User: My target is an HTH bat-type domain-containing protein from Halapricum, and my binder is a nanobody. Where do they meet?

Target sequence: MDDASVSIDAVSWTDSGPHVVPVDSVTAAQQATARYAVACGYYDDPRRAHLADIAAEFDRSKSAISQRLSAVERQLVRSFVDASDDPNDRIEC

Starting nanobody: QVQLQESGGGLVQAGGSLRLSCAVSGITFSRYIMYWYRQAPGKQRELVAIIYKKGLTWYADSAKGRFTISRDNTKNTVYLQMDNLKPEDTAVYYCNAMRGNDEYWGQGTQVTVSS

Predicted structure:
């Protein structure tokens, strides 16, 4: 309960580890980008930074940064669901 | 000819301090994000710290409170100050520079922390 990463962990008796990022699923570049996006306020409401600000930091196009952040977001959402739900109870479209 | 050259490693007793340097030539250093990684024997290389172009920093949990990354754009050098060293900090430490699609690695410097 003393770990800041708890905000993205599913609540369970035994699985609230200090991190939710799967091993080998997020590259170093993706991690650096996500960390910068958080720090600069890209994910704040209201937003303190825009995609262009991140793109300038990494000397990449806005589309490349958007794709990089989407990949991280995808991993986080899947990790959240995996930690929250029994895989045998997943909804199928 | 891009060169990243780490220095400052060595043997130190637990509780001691070391300051690593990575001198960079052949690129416009101020336009690069700088990283420190480490690799202990038999383990995967792990990210230790990041310093962004504008000076924001990030640290792995194992380094927080003990390590400080800094950069001096006038000397084209990134530093890692390591305090309160522990035997588990024993590793080869590498600097890494990244900008867009450009990525460069140093050769590494050995840090050995004895009990």
């Amino acid at each position: 309960m003393d770990d800041a990463s708890v905000s993205i962990d599913a609540v369970s008796w035994t699985d609230s580890g200090p991190h939710v990022v799967p091993v080998d699923s997020v590259t170093a570049a993706q991690q650096a980008t996500a960390r910068y996006a958080v720090a600069c306020g890209y994910y704040d409401d209201p937003r303190r930074a825009h995609l262009a600000d991140i793109a300038a930091e990494f000397d990449r196009s806005k589309s490349a940064i958007s794709q990089r952040l989407s990949a991280v977001e995808r991993q986080l959402v899947r990790s959240f669901v995996d930690a929250s739900d029994d895989p045998n109870d997943r909804i199928e479209c | 000819q891009v060169q990243l050259q780490e220095s400052g490693g060595g043997l130190v007793q637990a509780g001691g301090s070391l300051r690593l340097s990575c001198a960079v030539s052949g690129i416009t250093f101020s336009r690069y994000i700088m990283y420190w990684y480490r690799q202990a024997p038999g383990k995967q290389r792990e990210l230790v710290a990041i310093i962004y172009k504008k000076g924001l920093t990030w640290y792995a949990d194992s380094a927080k409170g003990r390590f400080t990354i800094s950069r001096d754009n006038t000397k084209n050098t990134v530093y890692l100050q390591m305090d309160n060293l522990k035997p588990e900090d024993t590793a080869v430490y590498y600097c890494n520079a990244m900008r867009g699609n450009d990525e460069y690695w140093g050769q590494g410097t050995q840090v050995t922390v004895s009990s």

Expert: The site is mostly helical, including target A32, R35, Y36, E57 and F58, with D59 and R60 in a loop. Numbering runs sequentially along each chain, not by an antibody scheme. All structures and binding changes here are computational predictions, not observations.

User: Taking the starting nanobody as the working design, what outcome is expected for I33->P?

Expert: Binding is likely impaired. In CDR1, binder I33 rests against target F58. The mutant has no reliable pose, but proline plausibly removes that hydrophobic contact and constrains the backbone. I33 stays.

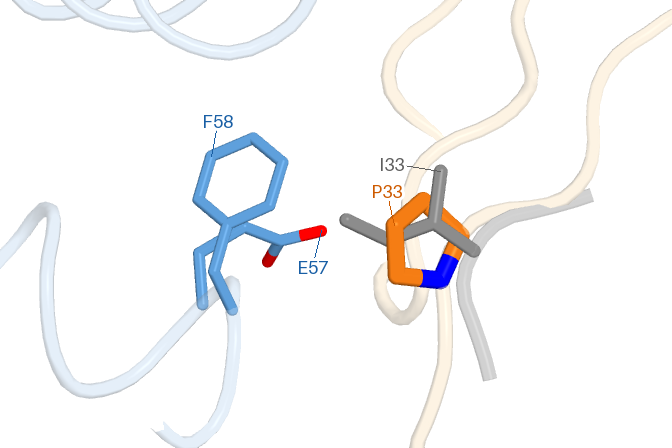
I33->P is shown with target E57 and F58, with the old side chain gray, the new one orange and target residues blue. Throughout, dashed lines are the polar contacts of just the one model drawn; only those that persist from model to model count as bonds in the text.

User: What consequence do Y52->L and G100->K have together?

Expert: Predicted binding becomes much weaker. Binder Y52 in CDR2 hydrogen-bonds to the backbone of target A32 and lies against A32, Y36, E57 and F58. Binder G100 in CDR3 makes a backbone-to-backbone hydrogen bond with target F58. The mutant cannot be placed with confidence, and neither substitution can be blamed alone. Both are dropped.

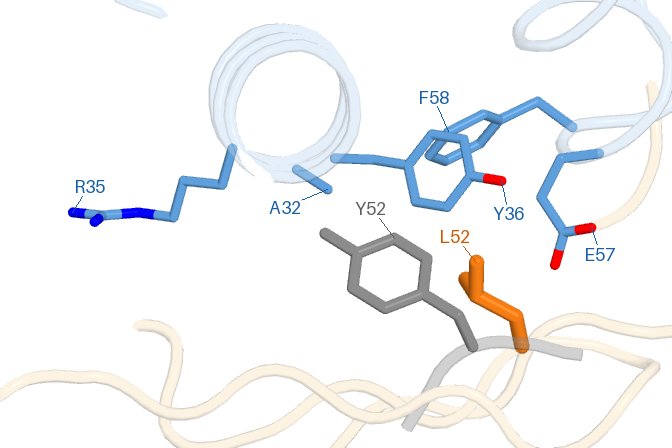
Y52->L is shown with target A32, R35, Y36, E57 and F58.

User: Is the Y52->P mutant a stronger binder?

Expert: No, it is predicted to be far weaker. No dependable pose emerges. Proline probably cannot cover the target surface that the tyrosine ring spans, and it may also distort CDR2. Y52 stays.

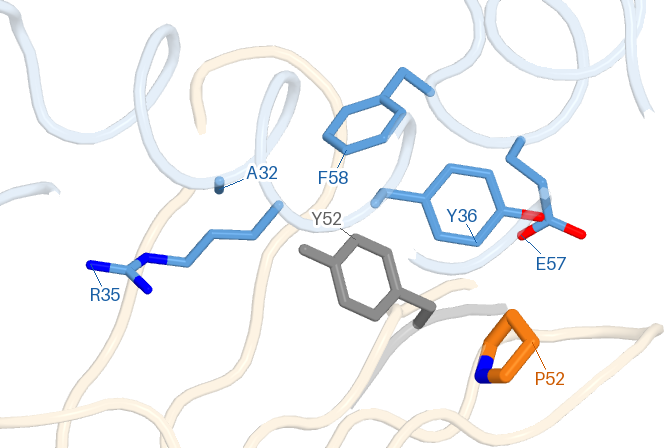
Y52->P is shown with target A32, R35, Y36, E57 and F58.

User: If W58->D were made, would you call the result stronger or weaker?

Expert: Weaker, by prediction. Binder W58 in CDR2 lies against target R35. Aspartate keeps that contact and adds a salt bridge, while the pose shifts and the backbone of binder Y59 gains a hydrogen bond to R35. These gains don't explain the decline, though the cost of stripping water from a carboxylate may contribute. The substitution is not kept.

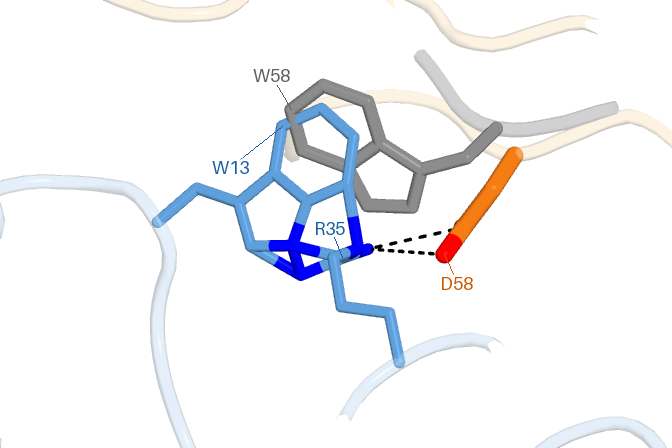
W58->D is shown with target W13 and R35.

User: Would K53->H disrupt binding?

Expert: Yes, binding is expected to suffer. Binder K53 in CDR2 hydrogen-bonds to the backbones of target A56 and E57, and also holds E57 through packing and its own backbone. The mutant's pose is uncertain, but a shorter, mostly neutral histidine seems a poor replacement for lysine's long reach to backbone carbonyls. K53 stays.

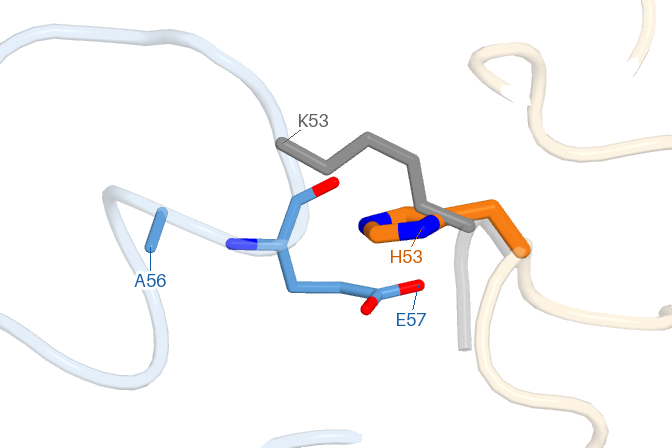
K53->H is shown with target A56 and E57.

User: Give me the expected outcome of M98->E with N101->Y.

Expert: Binding is likely improved. In CDR3, binder M98 only grazes target A29, and binder N101 only grazes target R60. Now E98 forms a salt bridge with target R68, and Y101 lies against R60. An acid and an aromatic ring both suit arginine, though their separate contributions are unknown. Both enter the working design.

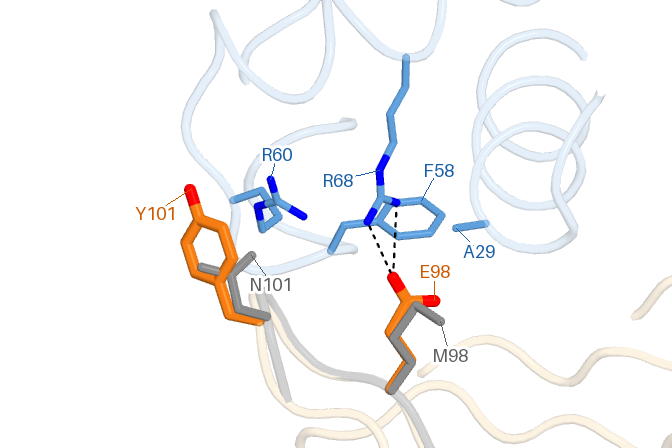
M98->E and N101->Y are shown with target A29, F58, R60 and R68, with the old binder laid onto the new pose.

User: What does Y35->L do to binding?

Expert: It becomes much weaker in the prediction. Binder Y35 in CDR1 sits against target A32, whereas leucine finds no lasting contact. Binder I33 also loses target E57, although framework L47 picks up target Q31. Reaching the small alanine may take a side chain as long as tyrosine. Y35 stays.

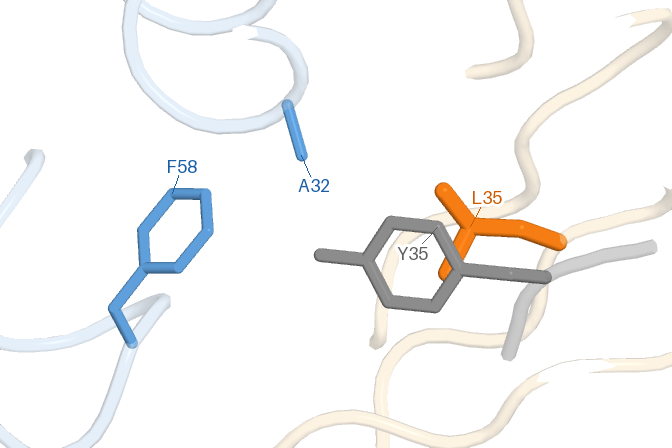
Y35->L is shown with target A32 and F58.

User: Does a mutant with G100->R and Y101->A bind more strongly?

Expert: No, its computed binding is far weaker. Binder R100 contacts target D59 and R60, with a salt bridge to the first and a backbone hydrogen bond to the second. However, glycine's backbone bond to target F58 disappears, A101 scarcely reaches R60, and the pose shifts, with binder I33 losing target E57. The new charge pair apparently cannot repay those losses. Neither substitution is kept.

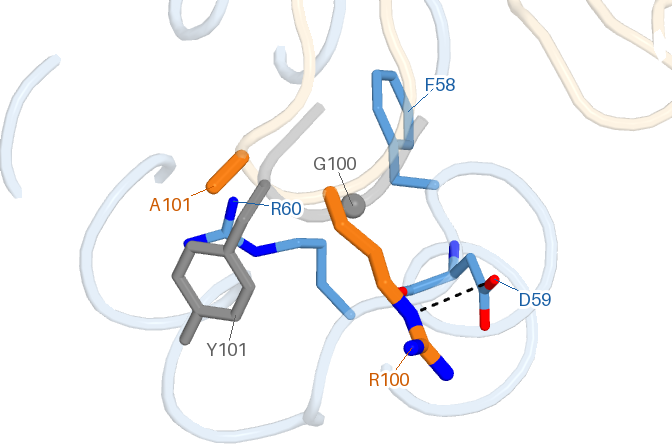
G100->R and Y101->A are shown with target F58, D59 and R60.

User: With Y52->F, would you call the binder stronger or weaker?

Expert: Neither; it is predicted to be comparable. Phenylalanine lacks the hydroxyl and gives up the hydrogen bond and packing with target A32, but its ring still meets Y36, E57 and F58. That suggests the ring matters more than the hydroxyl. The working design is unchanged.

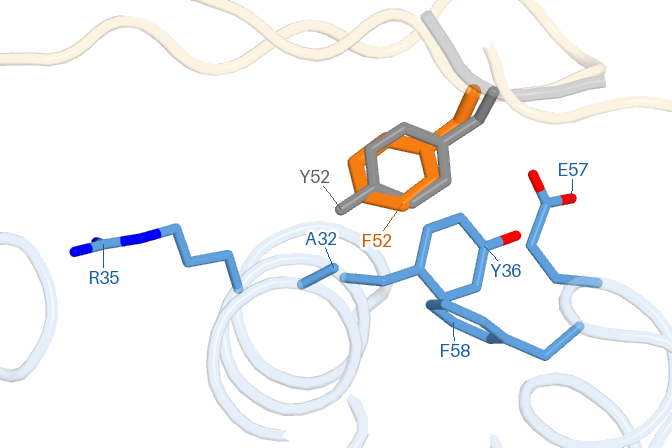
Y52->F is shown with target A32, R35, Y36, E57 and F58.

User: Would G100->F disrupt the interaction?

Expert: Yes, severely, according to the prediction. Binder G100 bonds to target F58 backbone to backbone, and the mutant has no trustworthy pose. Such a close approach may depend on glycine's small size or its unusual backbone freedom. G100 stays.

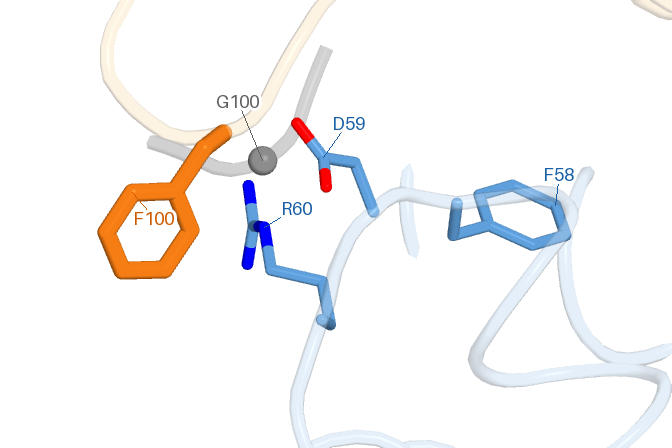
G100->F is shown with target F58, D59 and R60.

User: How is W58->S expected to compare with the working design?

Expert: Binding is likely improved. Serine replaces tryptophan's packing against target R35 with a hydrogen bond, the pose shifts, and the backbone of binder Y59 also bonds to R35. Aspartate brings that same backbone bond yet fares worse, so the bond alone is not the explanation. A small, neutral, polar group may suit this spot better. S58 joins the working design.

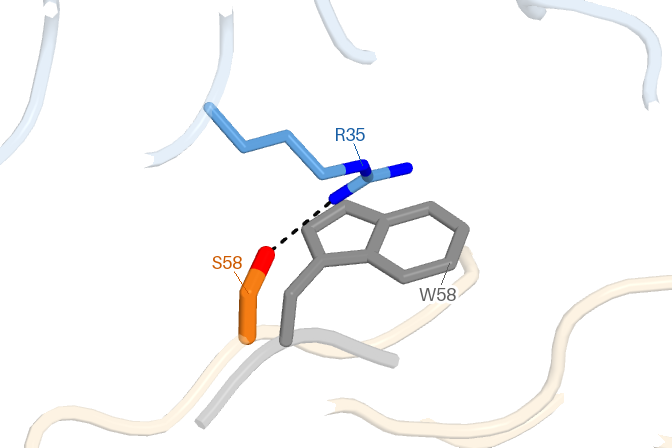
W58->S is shown with target R35.

User: What follows from combining Y35->S and Y52->W?

Expert: Modelled binding becomes weaker. Binder S35 has no stable hold on target A32, while W52 spreads over A32, R35, Y36, E57 and F58 without tyrosine's hydrogen bond. In the shifted pose, binder E98 gains target A29 and F58, but binder Y101 loses the hydrogen bond it makes to target R60 in the working design. Broader packing apparently doesn't offset the losses, and both substitutions are dropped.

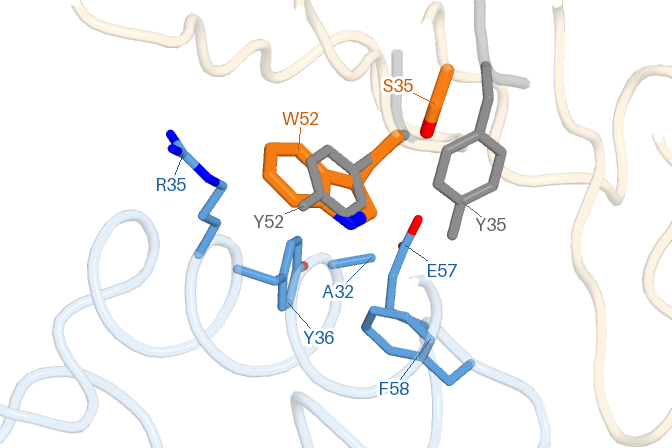
Y35->S and Y52->W are shown with target A32, R35, Y36, E57 and F58.

User: Is the Y101->F mutant stronger?

Expert: No, it is predicted to bind about as well. The ring still lies against target R60 and only the hydrogen bond goes, so the hydroxyl seems to add little. Y101 stays.

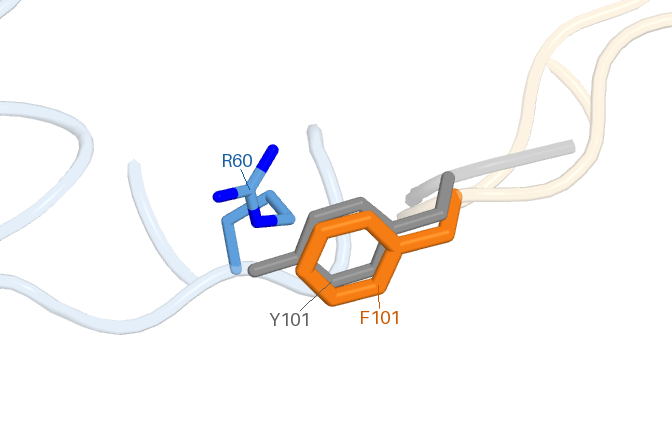
Y101->F is shown with target R60.

User: If R99->L were made, would binding be stronger or weaker?

Expert: Weaker, as modelled. Binder R99 in CDR3 both touches target D59 and forms a salt bridge with it. Leucine keeps the touch but has no charge to offer the carboxylate, which points to the charge pair as the useful part. R99 stays.

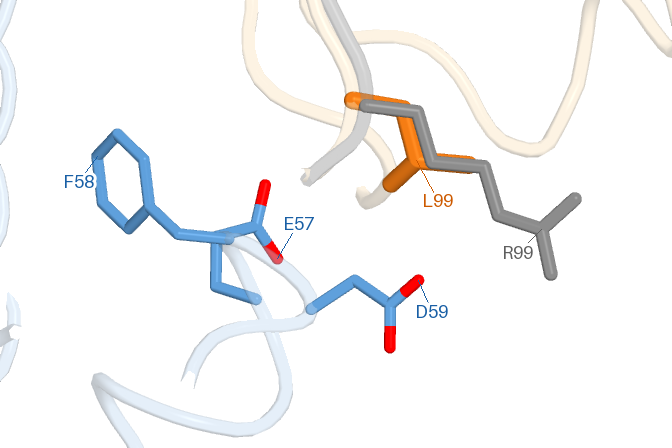
R99->L is shown with target E57, F58 and D59.

User: Would Y101->D disturb binding?

Expert: No, predicted binding looks undisturbed. Aspartate trades tyrosine's packing and hydrogen bond with target R60 for a salt bridge. Binder Y52 gains a hydrogen bond to the backbone of target Y36, and the backbone of binder G100 gains one to R60. The trade appears even, so the working design retains Y101.

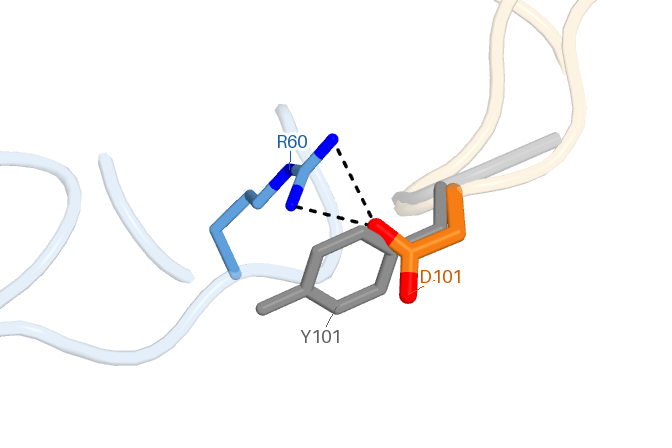
Y101->D is shown with target R60.

User: What is the expected outcome of Y35->L with S58->K?

Expert: Binding is likely much impaired. Binder Y35 and S58 normally engage target A32 and R35, and this mutant has no credible pose. Lysine might repel R35, but Y35->L is already very damaging alone in an earlier background, so lysine's share is unclear. Neither is kept.

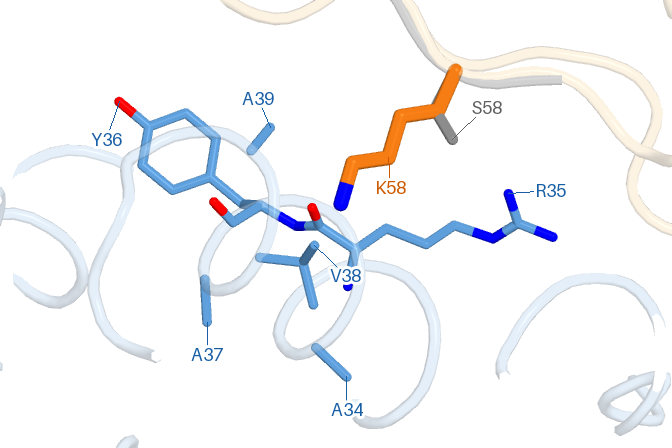
S58->K is shown with target R35 and its neighbors from A34 to A39, with the mutant laid onto the earlier design's pose.

User: What consequence does Y35->I have?

Expert: Computed binding becomes weaker. Isoleucine only brushes target A32, where tyrosine sits against it. Binder Y52 gains a hydrogen bond to the backbone of target Y36, and binder D61 is no longer near the like-charged target D9, but these apparently don't compensate. As with leucine, hydrophobicity without reach seems insufficient. Y35 stays.

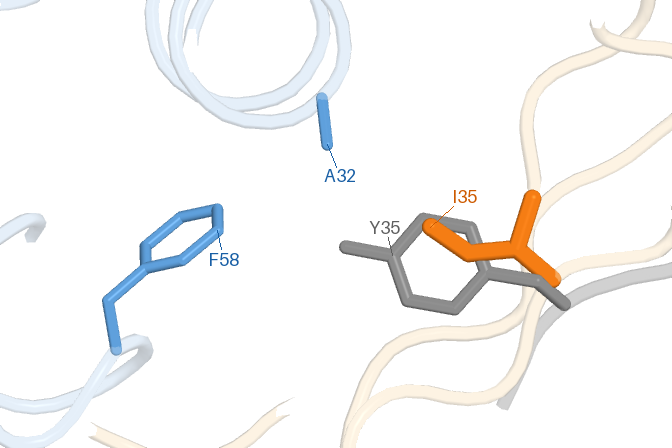
Y35->I is shown with target A32 and F58.

User: Do S58->L and Y59->W make a stronger binder?

Expert: No, a weaker one is predicted. Binder L58 touches target R35 but cannot make serine's hydrogen bond, while W59 in CDR2 preserves the backbone bond to R35. The like-charge proximity of binder D61 and target D9 also goes. Losing serine's bond is a plausible cause, though the tryptophan could contribute. Both are dropped.

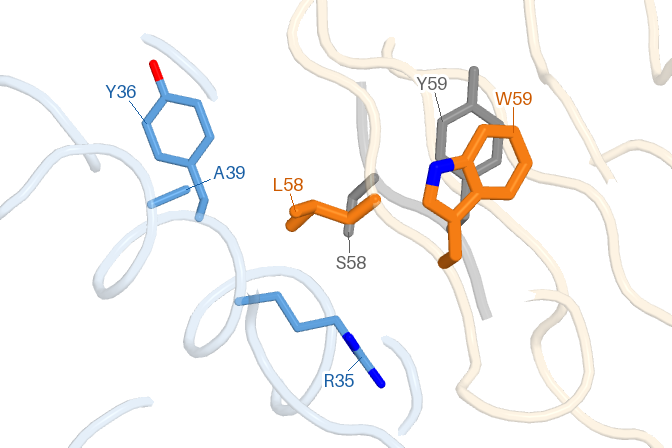
S58->L and Y59->W are shown with target R35, Y36 and A39.

User: If Y52->F were made in the present working design, would you call it stronger or weaker?

Expert: Stronger, by prediction. Binder F52 keeps the ring contacts with target Y36, E57 and F58 and loses the hydrogen bond to the A32 backbone, so the contacts don't explain the gain. The same substitution is neutral alongside binder W58, which suggests its effect depends on the pose adopted with S58. F52 is carried forward.

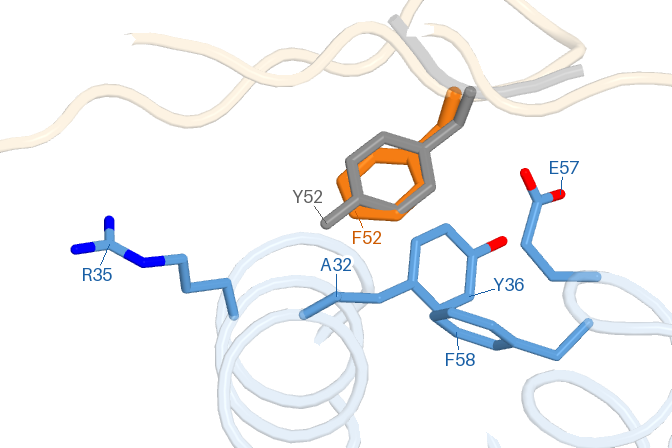
Y52->F is shown with target A32, R35, Y36, E57 and F58.

User: Which design comes out best overall?

Expert: The one carrying Y52->F, W58->S, M98->E and N101->Y. It is predicted to bind far better than the starting nanobody, with a confidently modelled interface.

Final nanobody: QVQLQESGGGLVQAGGSLRLSCAVSGITFSRYIMYWYRQAPGKQRELVAIIFKKGLTSYADSAKGRFTISRDNTKNTVYLQMDNLKPEDTAVYYCNAERGYDEYWGQGTQVTVSS

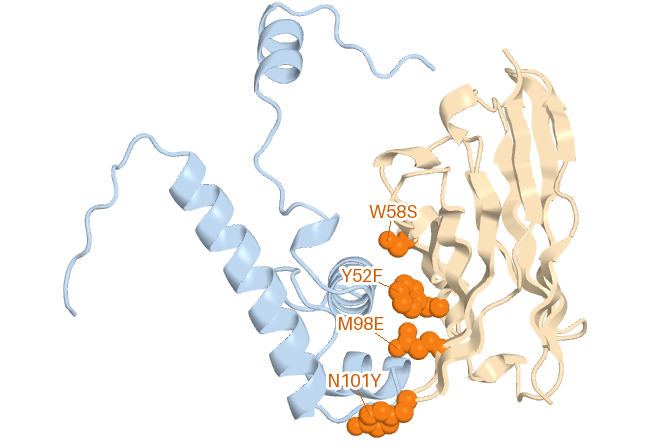
The whole final complex is shown with the target pale blue, the binder pale orange and the side chains that differ from the start as orange spheres.

User: What does this target want from a binder?

Expert: The predictions favor a hydrophobic center with polar contacts around it. In the center, they favor an aromatic ring at binder position 52 against target Y36, E57 and F58, with phenylalanine preferred once S58 is present, along with binder Y35 reaching target A32 and binder I33 against target E57 and F58. Binder L47, I50 and L56 add packing, though no mutant tests them.

Around that center, they favor binder K53 for the backbone of target A56 and E57, a small neutral hydrogen-bonding residue at binder 58 for target R35, a positive charge at binder 99 for target D59, and glycine at binder 100 beside target F58. Binder E98 and Y101 help as a pair, although the salt bridge to target R68 is not among the final contacts. Position 101 is tolerant, meeting target R60 about equally well with tyrosine, phenylalanine or aspartate.

The predictions disfavor proline at binder 33 or 52, shorter aliphatic side chains at 35, histidine at 53, aspartate at 58, leucine at 99 and bulk at 100. A new salt bridge does not by itself mean better predicted binding, especially when existing packing or backbone bonds are lost with it.